The target is a DUF4031 domain-containing protein.

Target sequence: MTVYIDPPTWPGHGRMWSHLVSDVSFEELHAFAARIGCPPRAFERDHYDVPEAHYADAVRAGAKEVGSKEIVRRITAAGLRRPKGRPAPSLPASTAPSASV

Starting antibody Fv, numbered sequentially along each chain: VH: EVQLQESGPSLVKPSQTLSLTCSVTGDSITSNGWSWIRKFPGNKLEYMGYINEDGLTIYHPSLKSRISITRDTSKNQHYLQLSSVTTEDTATYYCANNDLDYWGEGTLVTVSA VL: DIVLTQSPATLSVTPGDSVSLSCRASQSVSSSLHWYQQKSHESPRLLIKYASERASGIPSRFSGSGSGTDFTLSINSVETEDFGMYFCQQDYDYHVTFGGGTKLEIK

A model of the two together, with the target as the first chain:
Amino acid sequence: MTVYIDPPTWPGHGRMWSHLVSDVSFEELHAFAARIGCPPRAFERDHYDVPEAHYADAVRAGAKEVGSKEIVRRITAAGLRRPKGRPAPSLPASTAPSASV
Amino acid sequence: EVQLQESGPSLVKPSQTLSLTCSVTGDSITSNGWSWIRKFPGNKLEYMGYINEDGLTIYHPSLKSRISITRDTSKNQHYLQLSSVTTEDTATYYCANNDLDYWGEGTLVTVSA
Amino acid sequence: DIVLTQSPATLSVTPGDSVSLSCRASQSVSSSLHWYQQKSHESPRLLIKYASERASGIPSRFSGSGSGTDFTLSINSVETEDFGMYFCQQDYDYHVTFGGGTKLEIK
Repeated sequence: MTVYIDPPTWPGHGRMWSHLVSDVSFEELHAFAARIGCPPRAFERDHYDVPEAHYADAVRAGAKEVGSKEIVRRITAAGLRRPKGRPAPSLPASTAPSASV
Repeated sequence: EVQLQESGPSLVKPSQTLSLTCSVTGDSITSNGWSWIRKFPGNKLEYMGYINEDGLTIYHPSLKSRISITRDTSKNQHYLQLSSVTTEDTATYYCANNDLDYWGEGTLVTVSA
Repeated sequence: DIVLTQSPATLSVTPGDSVSLSCRASQSVSSSLHWYQQKSHESPRLLIKYASERASGIPSRFSGSGSGTDFTLSINSVETEDFGMYFCQQDYDYHVTFGGGTKLEIK
């Protein structure tokens, strides 16, 4: 399994959040996220924001539990890191804080 | 500021394919995901589906056999196609970003013989 | 799909009145419930995101509350520009749905 999730310890919007990533491809990540029902708003550059209430669903579907630093390490090594420091015309803030550096 | 504008025919005959264009200014269409929503007579809103920043599409299951959302990054446009339309597809069609906080003006499409 | 039931269907009020609009979900959506205003011949406008967070530029007379299945949009001292349709919307999962709407109209 090449999809990873960190513990739901990131606060936002009155909830706690996890980050869901793939170290293989965005195609894998999007397919996995669709299977567990992530809404369109949940995708933020290189990860899906998963609320605490859906964390168990992600693990049950096969996401490997890892720490937040390992999330960043794995997607960086895979060349899938999209740092938020790149300027793009912005939309309102995402559903959760980003785990990115 | 992001601006979206729908365009296409206002009248489509049953069994034809409805084709709409969403033109985006003020943002690159590869910097975001984009949604299509329609409002039926009687003020009922239906989320139809979306295309994400990487070109992956997800559709409402009731439409999956008839819907296609595509994009042309060189024109900064994304498109809705809905095949085999019936009079029940008469609605105002909107494009929006995936957060649903920037919407186009909407375009009324009537399906009539 | 998660069904959102809005009540009442129509509210008739005088400018200056305060009102509450209800949205009830068929199952918990946690705080993933958002409110929109749509006036005649206009596109929807986001008012409240995540049950209680006012969107940018939304007047403080608009507020939202609730979590789980029961949500309320409140408008303190309705102004003439506030008349129109109000919709709730959930995105707890990717099957995004909208409520049937409440029409706020002048008495």

All structures and outcomes are computed predictions, and none has been confirmed by experiment.

## Candidate 1

Heavy E53S, heavy D101P and light Y50W are combined. Heavy Glu53 rests against target Phe43, light Tyr50 lies against target His13 and Arg41, and heavy Asp101 has no steady target contact. At first pass, the mutations seem to hurt predicted binding. The variant cannot be placed reliably, leaving the cause open.

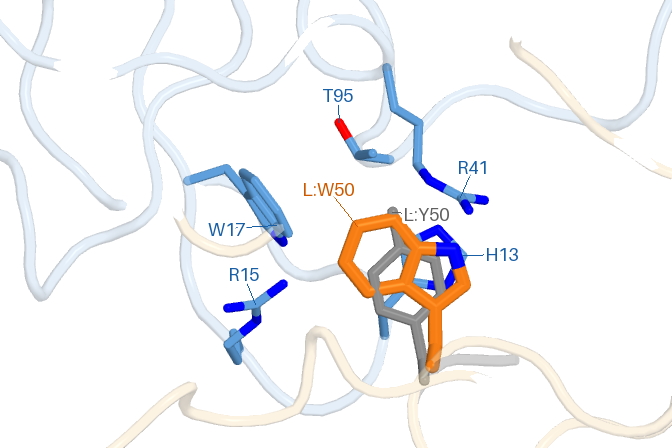
Light Y50W overlaid on the earlier pose near target His13 and Arg41, with the old side chain gray, the new one orange and target residues blue. Each close-up shows one of several predicted models, with close polar atoms joined by dashes; some don't hold up in repeat predictions, and the text doesn't count them.

## Candidate 2

Heavy E53Y alters the contact with target Phe43, light D91E a salt bridge to target Arg41, and light D93R a contact with target Gly37. With these mutations, the complex is predicted to form less readily. No dependable pose emerges to show which is responsible.

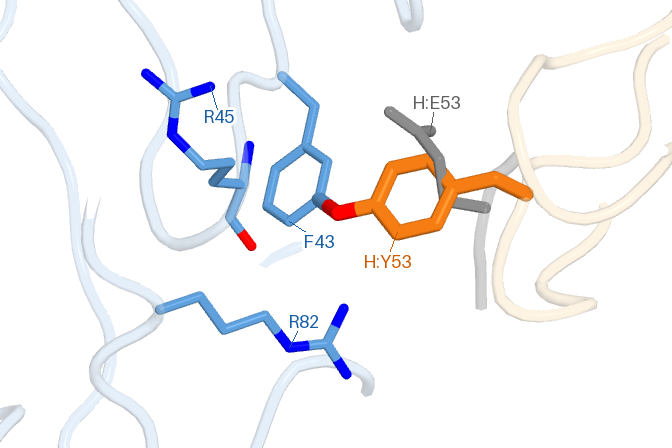
Heavy E53Y with target Phe43, Arg45 and Arg82.

## Candidate 3

Heavy E53Q alone neutralizes the glutamate beside target Phe43. If it is made in the starting design, binding is expected to be poorer. The variant's placement is too uncertain for contacts to explain why.

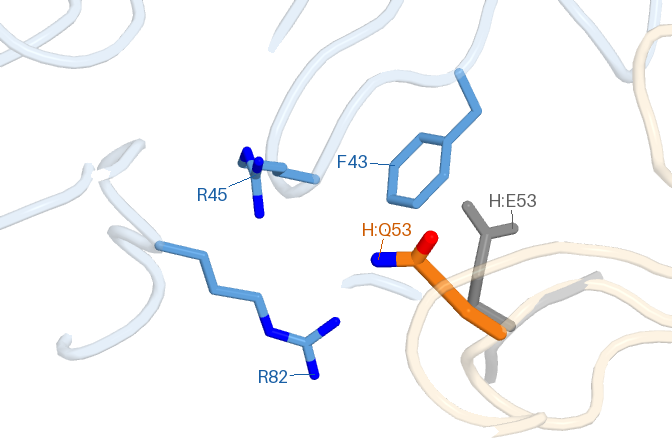
Heavy E53Q with target Phe43, Arg45 and Arg82.

## Candidate 4

Heavy E53T shortens the same neighbor of target Phe43, while heavy S28N and light V29I change residues without steady target contacts. The set appears to weaken modelled binding, and the new contacts are unresolved.

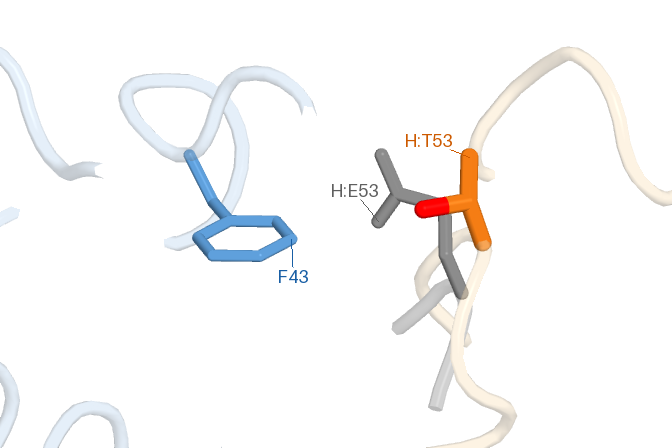
Heavy E53T with target Phe43.

## Candidate 5

Heavy D54Q replaces an aspartate that touches target Phe26 and His30, hydrogen-bonds to that histidine and forms a salt bridge with target Arg82. Upon this mutation, the complex is predicted to form less readily. No reliable pose results, but glutamine cannot keep the salt bridge, which plausibly explains the loss.

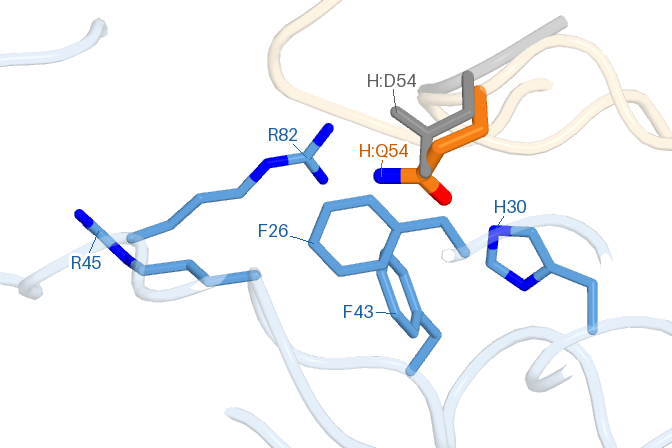
Heavy D54Q overlaid on the earlier pose near target Phe26, His30 and Arg82.

## Candidate 6

Light Y94D accompanies heavy D101N, which lies outside the steady contacts. Light Tyr94 sits against target Gly37, and their backbones share a hydrogen bond. If both mutations are made, predicted binding is poorer. Losing the aromatic ring may matter, although the geometry is uncertain and neither mutation is tested alone.

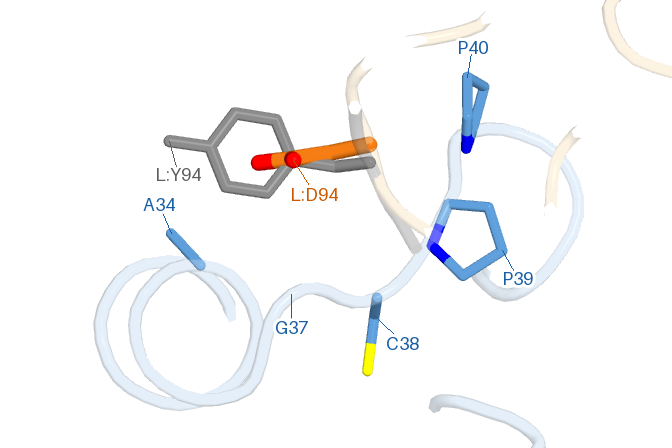
Light Y94D with target Ala34, Gly37 and Pro39.

## Candidate 7

Heavy D27R joins light S32W and Y92F. Light Ser32 hydrogen-bonds to target Arg15, light Tyr92 touches and hydrogen-bonds to target His54, and heavy Asp27 has no consistent target partner. The combination seems to hurt predicted binding. Tryptophan may be too bulky beside the arginine, but no trustworthy pose confirms this.

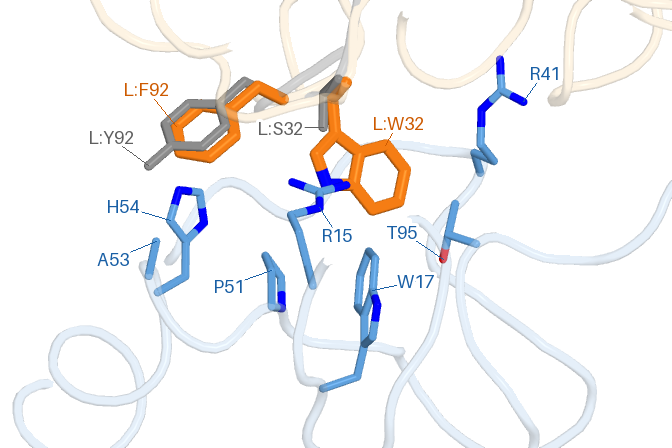
Light Y92F and S32W overlaid on the earlier pose near target Arg15, Trp17 and His54.

## Candidate 8

Heavy D101N, away from the steady contacts, is paired with light Y50S, which removes the ring lying against target His13 and Arg41. The complex is predicted to form less readily, so the starting sequence remains the best design so far. The pose is unresolved, though lost aromatic packing is a possible cause.

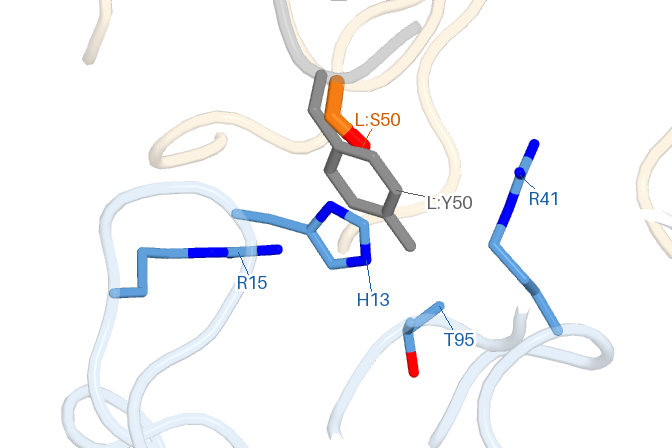
Light Y50S overlaid on the earlier pose near target His13, Arg15 and Arg41.

## Candidate 9

Heavy D99K is combined with light S32D and Y92F. Heavy Asp99 meets target Arg41 through packing and a backbone hydrogen bond, while light Ser32 and Tyr92 hydrogen-bond to target Arg15 and His54, respectively. If these mutations are made, binding is expected to be far better, and all three are carried forward.

In a shifted pose, heavy Lys99 keeps the backbone bond and forms a salt bridge with target Glu44, and light Asp32 forms one with target Arg15. Light Phe92 holds target His54 through packing and a backbone hydrogen bond. Target Arg41 also gains a hydrogen bond from light His34 and packing from light Asp91. Better charge matching probably contributes, although no mutation can be credited individually.

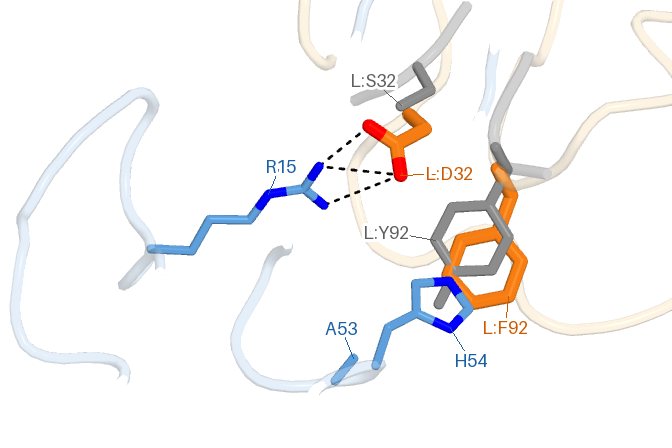
Light Y92F and S32D with target Arg15, Ala53 and His54.

## Candidate 10

Light S30E replaces a serine that now hydrogen-bonds to target Arg15. The mutation seems neutral for predicted binding and is not kept. Glutamate forms a salt bridge with that arginine, but the pose moves and light His34 loses its hydrogen bond to target Arg41, perhaps cancelling the gain.

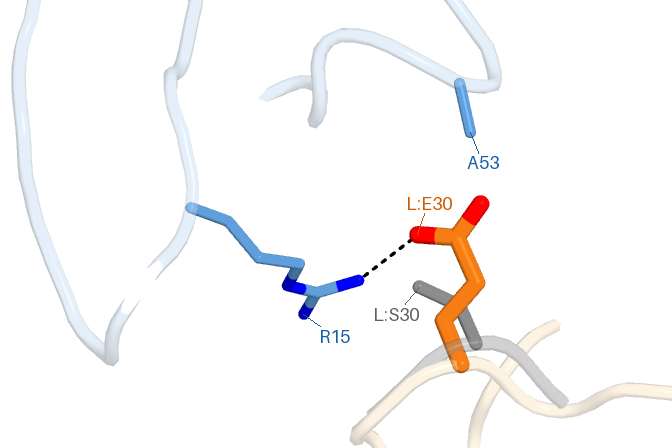
Light S30E with target Arg15 and Ala53.

## Candidate 11

Heavy E53Q is applied to the best design so far, where the glutamate still touches target Phe43. Upon this mutation, the complex is predicted to form more readily, and the glutamine is retained. It preserves that contact, while heavy Lys99 gains packing against target Arg41 and light His34 loses it. The same mutation is unfavorable in candidate 3, so its effect apparently depends on the surrounding sequence or pose. The contacts offer no clear explanation.

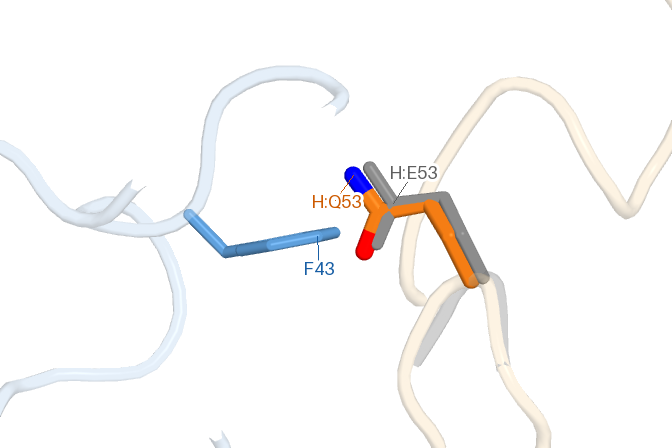
Heavy E53Q with target Phe43.

## Candidate 12

Light D32N neutralizes the aspartate paired with target Arg15, and light V96I enlarges a residue touching target Pro40. Together they seem to hurt predicted binding severely. Light Ile96 still meets the proline, but light Asn32 offers the arginine only a hydrogen bond. The pose shifts, several packing contacts rearrange, and light Ser31 loses its hydrogen bond to target Arg15. The missing charge is a likely cause, though the larger isoleucine may contribute.

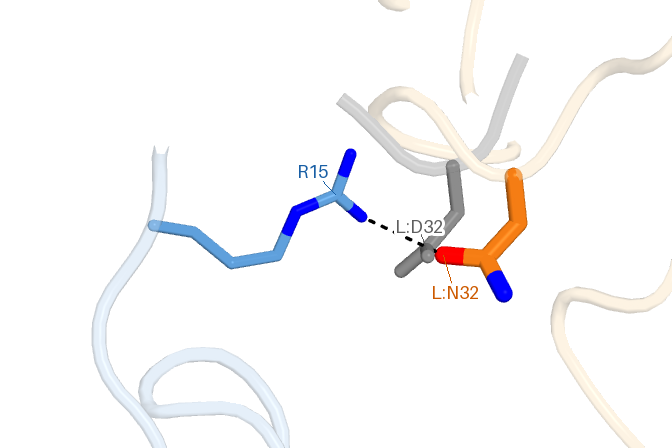
Light D32N with target Arg15.

## Candidate 13

Heavy K99E comes with light S31A and F92I. Heavy Lys99 engages target Arg41 and Glu44, light Ser31 hydrogen-bonds to target Arg15, and light Phe92 contacts target Ala53 and His54. The complex is predicted to form far less readily, with no reliable arrangement. Repulsion between heavy Glu99 and target Glu44 is plausible, but the lost hydroxyl and ring could also matter.

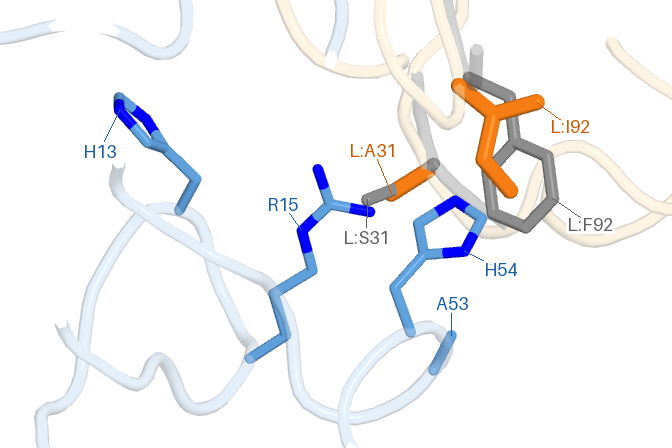
Light F92I and S31A overlaid on the earlier pose near target Arg15, Ala53 and His54.

## Candidate 14

Light S30D and D93I replace a serine hydrogen-bonded to target Arg15 and an aspartate touching target Gly37. If both are made, binding is expected to be better, and both are carried forward. The pose adjusts, with light Asp30 forming a salt bridge to target Arg15 and light Ile93 reaching target His54 as well as Gly37. Since a similar bridge brings no gain in candidate 10, the benefit may come from aspartate's shorter reach, the added nonpolar packing, or both.

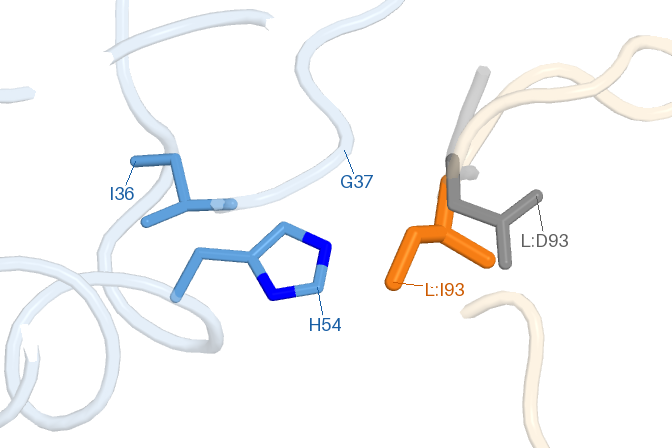
Light D93I with target Ile36, Gly37 and His54.

## Candidate 15

Light H95S changes a residue with no steady target contact. It seems to help predicted binding and is kept. The serine has no steady contact either, but neighboring light Tyr94 now touches target Ile36 and hydrogen-bonds to the backbone of target Arg35. Heavy Tyr47 gains contact with target Pro40, while light Phe92 releases target His54 and light Glu53 loses packing against target His13. The smaller residue may act indirectly, letting its loop settle differently.

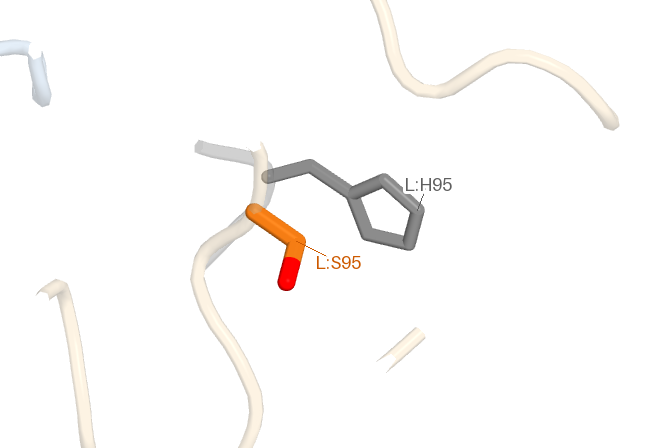
Light H95S, with no target residue close enough to be drawn.

## Candidate 16

Heavy D54L is combined with light S31D and D32Q. Heavy Asp54 bonds to target His30 and Arg82, while light Ser31 touches target Arg15 and light Asp32 forms a salt bridge with it. Upon these mutations, the complex is predicted to form far less readily. The pose is uncertain, but both aspartates' salt bridges are necessarily lost, and the new acid at light 31 apparently does not compensate.

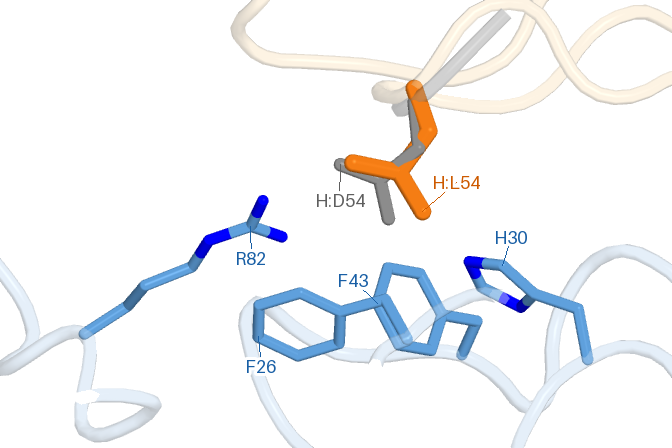
Heavy D54L overlaid on the earlier pose near target Phe26, His30 and Arg82.

## Candidate 17

Light Y50F removes the hydroxyl from a ring now resting against target His13 and Trp17. If it is made, binding is expected to be comparable, so tyrosine stays. Phenylalanine touches target His13 and Arg41, suggesting that the hydroxyl is dispensable here.

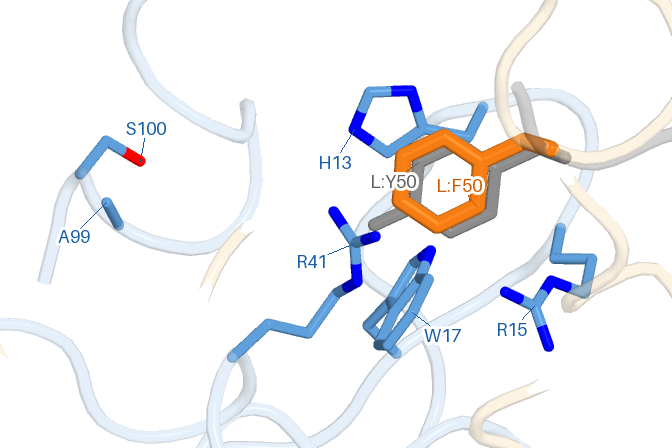
Light Y50F with target His13, Trp17 and Arg41.

## Resulting design and target preferences

Candidate 15 is the best overall, with predicted binding far better than at the start. It carries heavy E53Q and D99K and light S30D, S32D, Y92F, D93I and H95S.

Final sequence: VH: EVQLQESGPSLVKPSQTLSLTCSVTGDSITSNGWSWIRKFPGNKLEYMGYINQDGLTIYHPSLKSRISITRDTSKNQHYLQLSSVTTEDTATYYCANNKLDYWGEGTLVTVSA VL: DIVLTQSPATLSVTPGDSVSLSCRASQSVDSDLHWYQQKSHESPRLLIKYASERASGIPSRFSGSGSGTDFTLSINSVETEDFGMYFCQQDFIYSVTFGGGTKLEIK

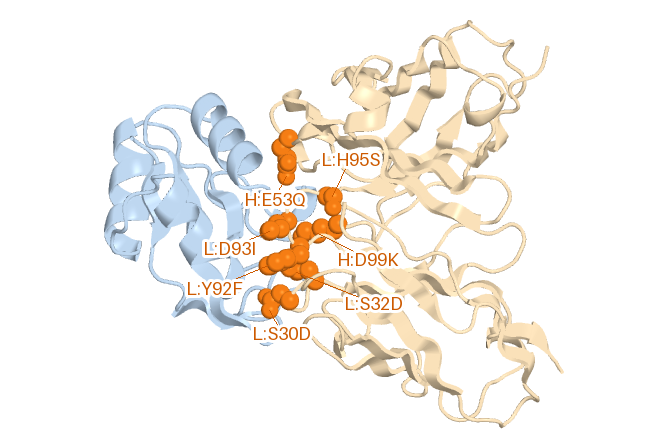
The whole final complex, with the target pale blue, the binder pale orange and side chains that differ from the start as orange spheres.

The predictions favor matched charges: aspartates at light 30 and 32 for target Arg15, at light 91 for target Arg41 and at heavy 54 for target Arg82 and His30, with lysine at heavy 99 for target Glu44.

Around these pairs, the favored design uses aromatic and nonpolar packing. Heavy Tyr47, heavy Tyr50 and light Val96 meet target Pro40, while light Phe92, Ile93 and Tyr94 cover target Ala53, His54, Ile36 and Gly37. Tyrosine or phenylalanine suits light 50 beside target His13. Serine is preferred to histidine at light 95, and glutamine helps at heavy 53 in the remodelled interface but not the starting one.

The predictions argue against neutralizing heavy Asp54. More tentatively, because these mutations appear only in combinations, they also disfavor neutralizing light Asp32, placing an acid at heavy 99 and removing the rings at light 50, 92 or 94.